The starting design was a helical minibinder of 85 residues, modelled with its first and third helices lying against its target, dUTPase. The structures and outcomes described here are computed predictions, and none was checked by measurement.

Target sequence: MNLKELFEIQAGLDAEILKNHPIQPGEDRLEKKHAALLVELGEMFNEWRAFKFWSNDQTPRKEISCSKCFAKGYIRISFDLEPPKCPACNGKGVIDKVLSELVDCLHFVLSIGLEHEFDTKLNMVIEPILFSRSDDGNNIIAQFIELLKVEWELVGRHYKEGLELFIGFCEMLGYTWEQVREAYLIKNQENHYRQMNGY

Starting design: ETPEEALRRLKRHGLASLRRLRAKRRELRDRRRALAAAAGAGSEERARLEAEVERAKERNIPVIREIAAEFGPQLYPVFLEDVEF

A model of the two together, with the target as the first chain:
């Protein structure tokens, strides 16, 4: 598992955010990162949608037509020989909103991990935890609930369990870690560019 | 009482103590990162940075003891492990 690279990248983004948004007197940023993670987990689950028994639309939003390029996968803004790929969908014409929100969660998971110094614990064994309550095997809803129960901010041991549950959650949702890693790299590159350019 | 039950009480009633501990933990983190960034430095510079890490660990101990005295002795090994890890 290649977490060292992700922590290093996140540390760069966190440093730019801190430069542009200095810590205020009395501010507890770890507490705010924990709250932000819980919000993003909820936003991600809202895009997964399958728990919404009251709705006629319970399908995970994994193939939503990209509104930026109108599902074409490229943006023709001038007379070009070859138009550039649409950056919002990376040329695919569709957006996996579940994966996109999962990456937003990962930003805060990594940022909290930096507070616990997980960027310097290179030989620590990190293995996915898949929480199961029944003989049905994987239970995505139970895994989500367990993620919400984690005390991410208290001690490194709690964070480690949370990180392992998060990785297991990605697997339960049907993503390989490589898919999640690649999506993070693309999105973090765009976020870093925005910070450097005043967005 | 379990360490988890004591941690919950600390979170509910000892937010100021927890924030003081986090401030000391951040000082220690910064010193550890400075040492890690100096991996290629000479032995004298690395020894100086190692000493700064040890002093930062030592500054955590009184806060951990204070928390353990107020919220339960079972918290001492929990936070000590977190500092020494």
């Amino acid at each position: 598992m290649n977490l060292k690279e992700l922590f290093e990248i996140q540390a760069g983004l966190d440093a730019e955010i801190l430069k542009n948004h200095p810590i205020q007197p009395g501010e507890d940023r770890l507490e705010k990162k924990h709250a932000a993670l819980l919000v993003e987990l909820g936003e991600m689950f809202n895009e997964w949608r399958a728990f919404k028994f009251w709705s006629n639309d319970q399908t995970p939003r994994k193939e939503i037509s990209c509104s930026k390029c109108f599902a074409k996968g490229y943006i023709r803004i001038s007379f070009d020989l070859e138009p550039p790929k649409c950056p919002a969908c990376n040329g695919k014409g569709v957006i996996d909103k579940v994966l996109s929100e999962l990456v937003d969660c990962l930003h805060f998971v990594l940022s909290i991990g930096l507070e616990h110094e997980f960027d310097t614990k290179l030989n620590m064994v990190i293995e996915p935890i898949l929480f199961s309550r029944s003989d049905d095997g994987n239970n995505i809803i139970a895994q989500f609930i367990e993620l919400l129960k984690v005390e991410w901010e208290l001690v490194g041991r709690h964070y480690k369990e949370g990180l392992e549950l998060f990785i297991g959650f990605c697997e339960m949702l049907g993503y390989t870690w490589e898919q999640v890693r690649e999506a993070y790299l693309i999105k973090n590159q765009e976020n870093h560019y925005r910070q450097m350019n005043g967005y | 009482e379990t360490p988890e039950e004591a941690l919950r009480r600390l979170k509910r009633h000892g937010l100021a103590s927890l924030r003081r501990l986090r401030a000391k933990r951040r000082e220690l983190r910064d010193r550890r990162r400075a040492l890690a960034a100096a991996a290629g430095a000479g032995s004298e510079e690395r020894a100086r940075l190692e000493a700064e890490v040890e002093r930062a660990k030592e500054r955590n101990i009184p806060v951990i003891r204070e928390i353990a005295a107020e919220f339960g002795p079972q918290l001492y090994p929990v936070f000590l492990e977190d500092v020494e890890f």

The binder's first helix presented a row of positive side chains to an acidic surface. K11 formed a salt bridge with target E151, R19 with target D28 and E31, and R22 with target D28 and E153. Further along, binder R29, R32 and R33 paired with target E115, E117 and D119, respectively. On the third helix, F79 and D82 rested against target V155, and E81 paired with target R157. The binder's terminal F85 lay against target K121.

Each new design was made from, and compared with, the best one so far, called the parent sequence.

For E81Q with F85L, the predicted binding verdict was neutral. Glutamine at binder position 81 gave up the salt bridge to target R157, while leucine took over the phenylalanine's contact with target K121. Binder K11 also settled against target E151. The salt bridge appeared dispensable in this setting, although the two swaps could have offset each other. The starting design remained the parent sequence.

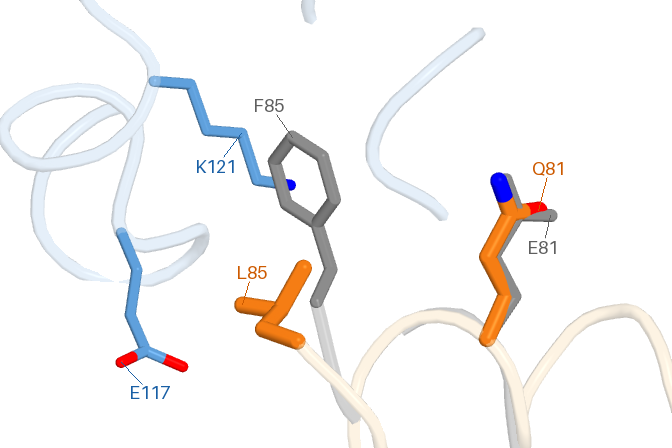
Binder swaps F85L and E81Q near target E117 and K121, with the old binder laid onto the new pose, old side chains in gray, new ones in orange and target residues in blue. In every panel, a dashed line is a polar contact in that particular model; the discussion ignores those that don't recur across predictions.

Predicted affinity following L7I and R22H turned out higher. On the first helix, L7 had only grazed target L154 and H158, whereas isoleucine sat against L154, one nonpolar side chain meeting another. Binder H22 replaced the arginine's salt bridges with a hydrogen bond to target D28, and fitted against target D28, L30 and E153. Nearby, binder R25 gained a hydrogen bond to the backbone of target E153, and binder R26 and R29 gained packing against target I23 and E115, respectively. A closer fit may have outweighed the lost charge pairs, but neither swap could be credited alone. Both were carried forward.

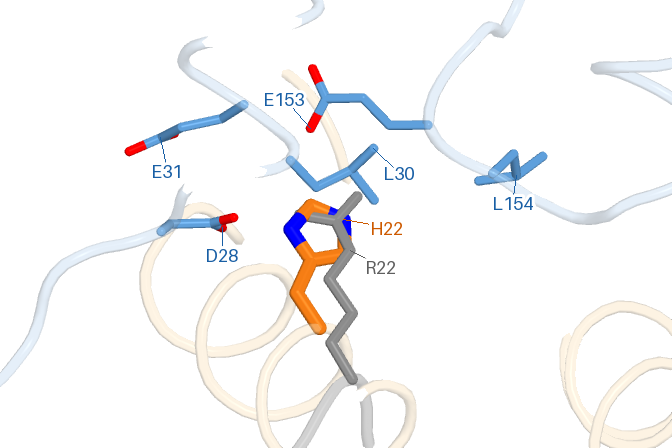
Binder swap R22H among target D28, L30, E31, E153 and L154.

Together, I7E and R25S probably impaired binding severely. The variant could not be placed reliably on the target, so only the old contacts offered clues. In the parent sequence, I7 touched target L154, and R25 hydrogen-bonded to target H116 and the backbone of E153 and L154. Glutamate is a poor partner for leucine, and serine has little of arginine's reach, so either swap might have contributed. Neither was kept.

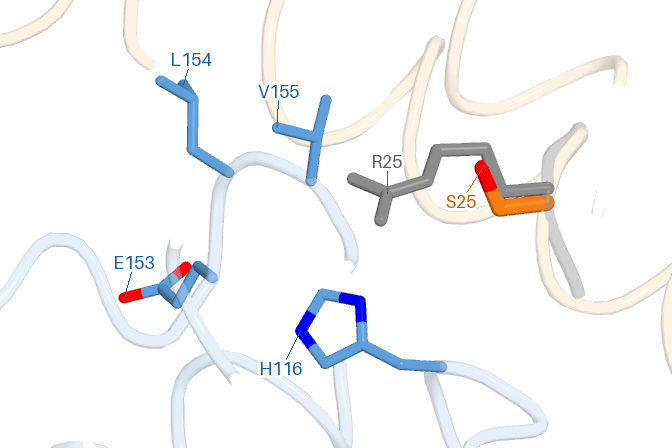
Binder swap R25S, laid onto the parent's pose, with target H116, E153, L154 and V155.

What R25K did to predicted binding, relative to the parent sequence, was reduce it sharply. No dependable binding position emerged, and the swap was dropped. Because lysine preserved the positive charge, charge alone evidently did not suffice at binder position 25. Arginine's broad guanidinium group can donate hydrogen bonds to well-separated partners, an arrangement that lysine's amine may have failed to reproduce.

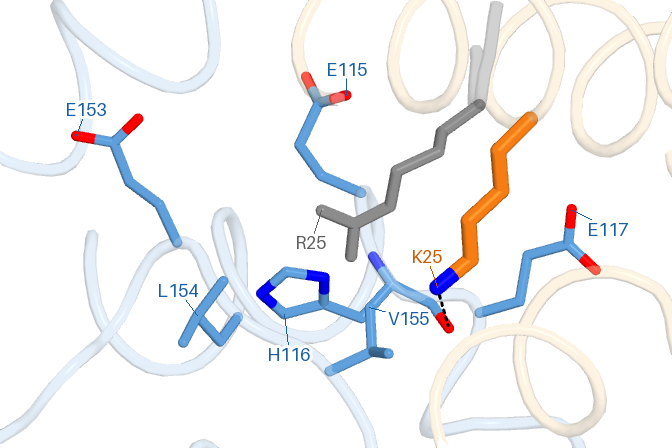
Binder swap R25K beside target E115, H116, E117, E153, L154 and V155.

When R25I and R32P were introduced, the predicted verdict for binding was severe impairment. The binder's placement became uncertain. Isoleucine could not supply the side-chain hydrogen bonds of R25, and proline removed the charge that had paired binder R32 with target E117. Proline also lacks the backbone amide hydrogen that a helix uses, so it may have distorted the first helix. The parent sequence stood.

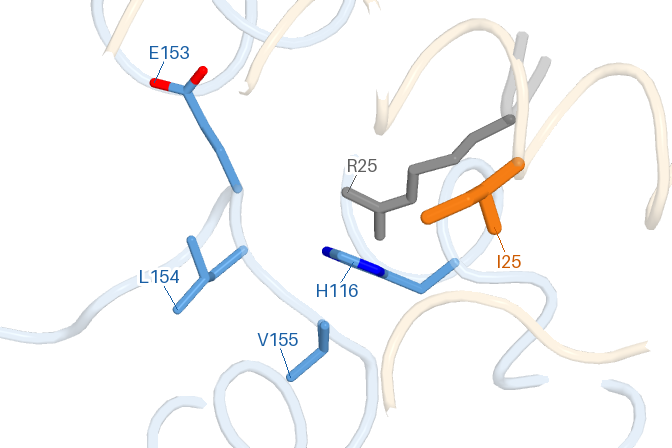
Binder swap R25I, overlaid on the parent's pose, near target H116, E153, L154 and V155.

For the R19G and R25L variant, binding was expected to be far weaker than the parent sequence's. Its position on the target was unresolved. Binder R19 had leaned on target D28 and paired with target E31, and glycine, which also tends to loosen helices, had no side chain for either role. Leucine offered no substitute for the polar tip of R25. Both losses were plausible causes, and the pair was discarded.

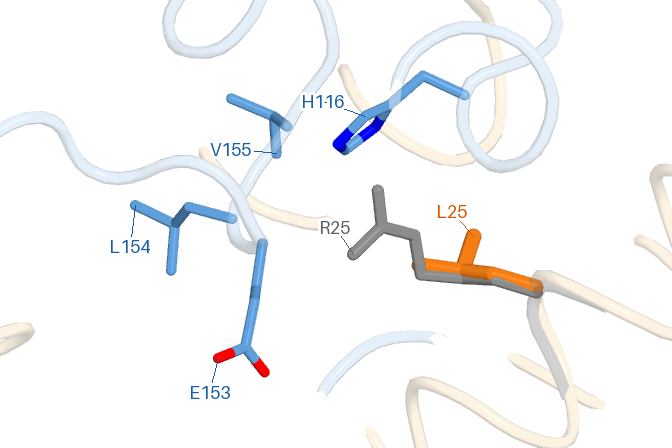
Binder swap R25L, placed in the parent's pose, with target H116, E153, L154 and V155.

For R32N with V78W, the computed binding verdict was strongly unfavorable. No trustworthy arrangement of the complex was found. Neutral asparagine could not retain the salt bridge to target E117. On the binder's third helix, V78 had fitted against target V155, and the much larger tryptophan may have crowded that contact. The two effects could not be separated, and neither swap was retained.

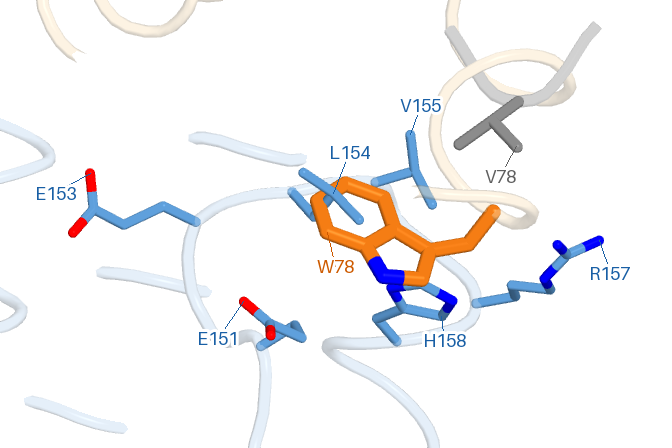
Binder swap V78W, laid onto the parent's pose, among target E151, E153, L154, V155, R157 and H158.

Modelled affinity following L15Y and R25L came out far lower. Here the binder shifted on the target. Its L15 had only brushed target E31, and tyrosine found no lasting partner, while L25 lost the arginine's hydrogen bonds. Binder R19 and H22 lost their packing against target D28, and H22 moved its hydrogen bond from D28 to target E153. Binder F85 gained contact with target F118 and a backbone hydrogen bond to target K121. These gains apparently did not make up for the losses, and the design was set aside.

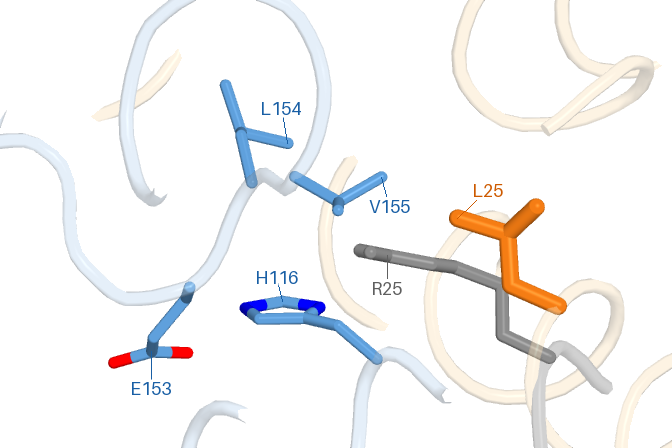
Binder swap R25L beside target H116, E153, L154 and V155.

R25N with F79M probably made little difference to binding. Binder N25 held no steady contact with the target, and M79 kept the phenylalanine's contact with target V155 but not with L154. The contacts did not explain why this design held up when the other replacements of R25 had not. Asparagine may have been unusually well tolerated, or methionine may have compensated. Arginine was therefore not strictly required at position 25, but the parent sequence stayed unchanged.

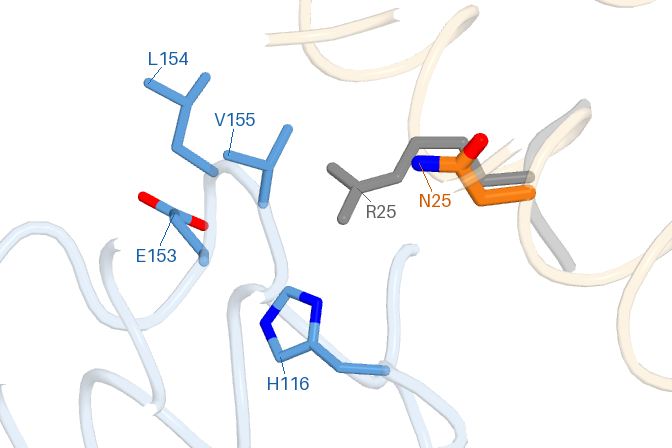
Binder swap R25N with target H116, E153, L154 and V155.

The effect of H22R and F85P on predicted binding was to reduce it greatly. The variant had no well-defined placement. One swap removed the histidine fitted against target D28, L30 and E153, and the other put a rigid proline where phenylalanine had met target K121. Since the starting design had bound in the model with R22, suspicion fell partly on the proline, though this pair could not settle the matter. Both were dropped.

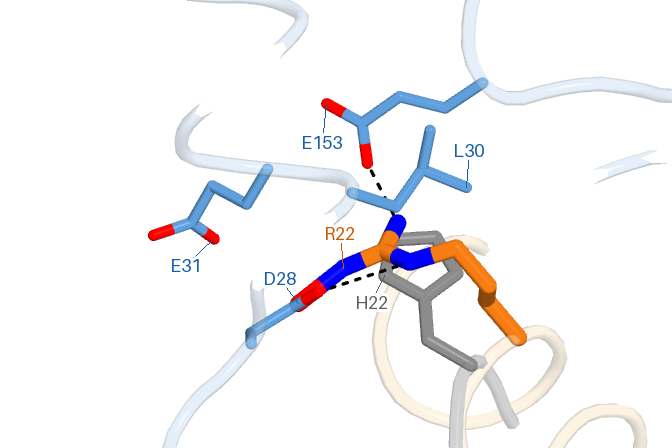
Binder swap H22R near target D28, L30, E31 and E153.

With I7M and F85T introduced, the modelled verdict for binding was a large impairment, and the binder could not be positioned with confidence. Flexible methionine may have fitted target L154 less well than branched isoleucine had, and threonine offered target K121 much less nonpolar surface than phenylalanine. Either could have mattered, and neither was carried forward.

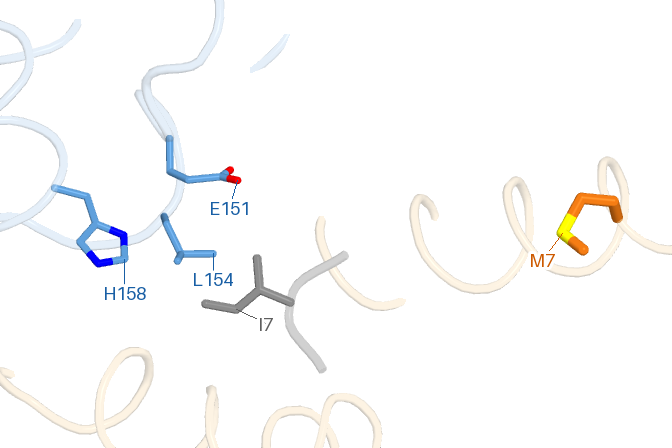
Binder swap I7M, overlaid on the parent's pose, with target E151, L154 and H158.

For the S43A and F85Q variant, expected binding was much weaker than the parent sequence's. Again the geometry of the complex was uncertain. S43, on the binder's second helix, had made no lasting contact with the target, whereas F85 had rested on target K121. This made the terminal swap the likelier cause, though an effect of alanine on the fold remained possible. The pair was rejected.

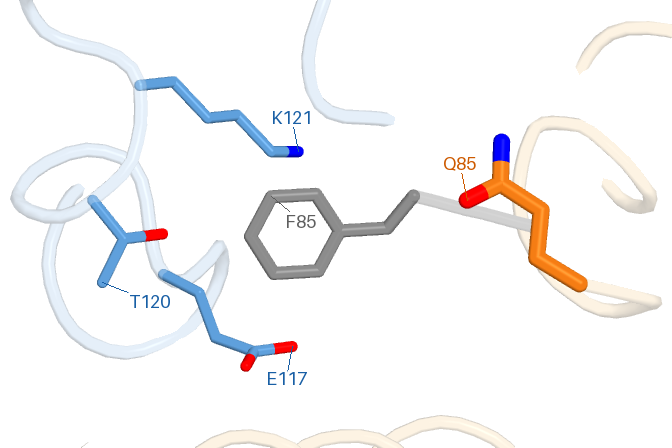
Binder swap F85Q, laid onto the parent's pose, near target E117, T120 and K121.

F85Q alone probably impaired binding severely as well. It too left the binder without a reliable placement, showing that S43A was not needed for the loss, and it was not kept. A lysine such as target K121 has a hydrocarbon stem against which nonpolar groups can lie. A preference for a sizeable hydrophobic residue at binder position 85 would fit this result, the earlier tolerance of leucine, and the poor showing of the designs with proline or threonine.

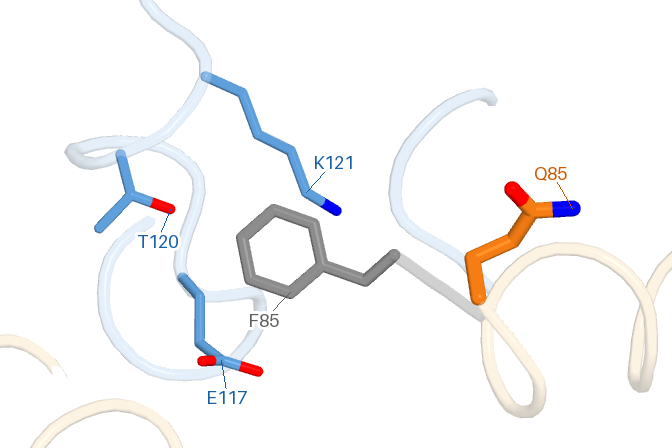
Binder swap F85Q on its own, placed in the parent's pose, with target E117, T120 and K121.

What F79Q did to computed binding was lower it steeply. No convincing complex emerged, and the swap was discarded. Binder F79 had covered target L154 and V155, a hydrophobic patch on a largely charged surface. Glutamine is similar in length to methionine, which had been tolerated alongside R25N, so its polarity was a more plausible cause than the missing aromatic ring.

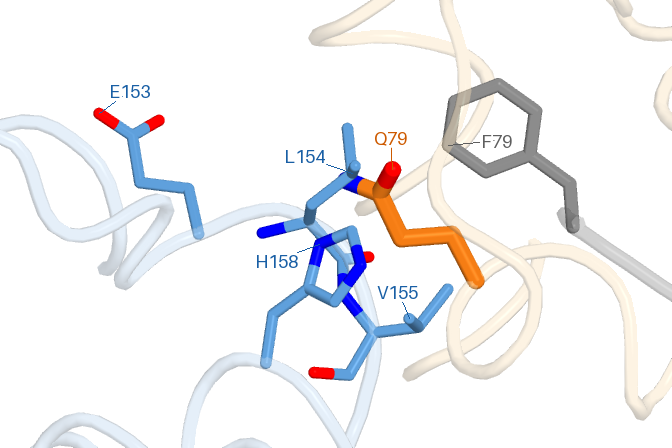
Binder swap F79Q, overlaid on the parent's pose, beside target E153, L154, V155 and H158.

When L15R was introduced, the predicted verdict for binding was improvement. Where leucine on the first helix had scarcely reached target E31, arginine formed salt bridges with both target E31 and E153. A long, positive side chain appeared to suit the space between these acids, enough to outweigh the loss of the hydrogen bond from binder R25 to the backbone of target E153. L15R joined the parent sequence.

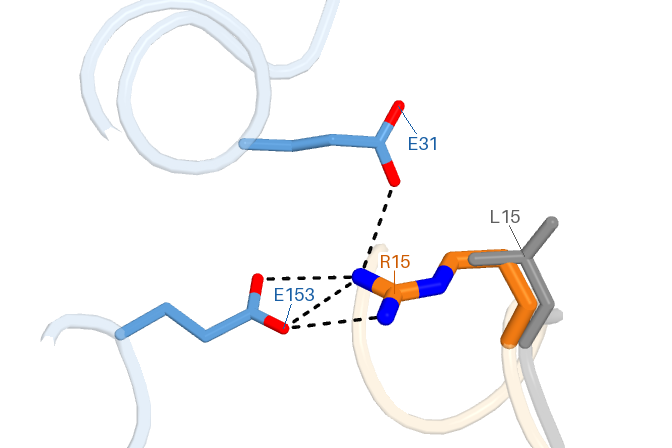
Binder swap L15R with target E31 and E153.

For the R26N and E81Y variant, binding was expected to be weaker than that of the new parent sequence. Binder R26 had lain against target I23 and paired with target E115, despite the like charge of target K33 nearby. The shorter asparagine only skimmed E115. Tyrosine at binder position 81 lost the salt bridge to target R157 and found no steady replacement. Since the design with E81Q had lost that bridge at no evident cost, R26N was the likelier cause, though it was not tested alone. Neither swap was kept.

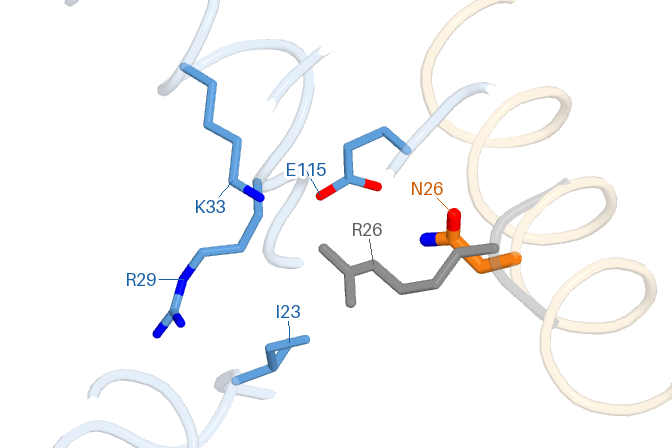
Binder swap R26N among the target's I23, R29, K33 and E115.

The best design overall carried L7I, L15R and R22H. It was predicted to bind far better than the starting design, and its interface was modelled with confidence.

Final design: ETPEEAIRRLKRHGRASLRRLHAKRRELRDRRRALAAAAGAGSEERARLEAEVERAKERNIPVIREIAAEFGPQLYPVFLEDVEF

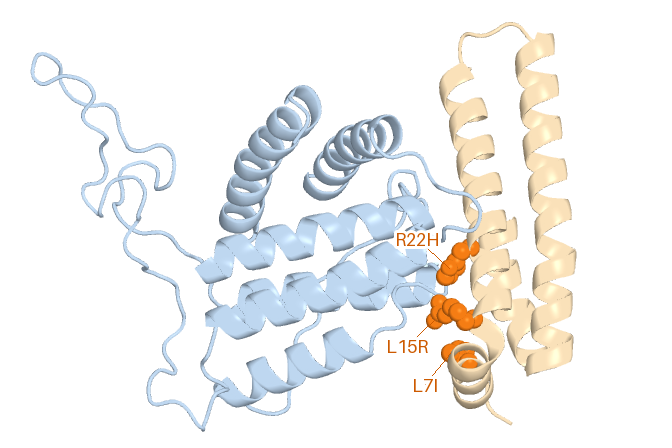
The whole final complex, with the target in pale blue, the binder in pale orange and the side chains changed by L7I, L15R and R22H as orange spheres.

Against this target, the predictions favored a first helix with long, positive side chains facing the acids: binder K11 at target E151, R15 and R19 around target E31, and R26, R29, R32 and R33 along target E115, E117 and D119. They also favored, as a pair, a compact histidine at binder position 22 between target D28 and E153, and isoleucine at position 7 against target L154. The patch at target L154 and V155 suited a small hydrophobic residue at binder position 78 and a larger one at 79, with binder D82 hydrogen-bonding to the backbone of target G156. The salt bridge from binder E81 seemed less important.

The predictions also favored keeping binder R25 and a large nonpolar residue at position 85, although neither was among the final model's steady contacts. Single swaps argued most clearly against lysine at 25 and polar glutamine at 79 or 85. Paired swaps argued, less certainly, against serine or aliphatic residues at 25, an acid at 7, a shorter side chain at 26, extra bulk at 78, and glycine or proline within the first helix.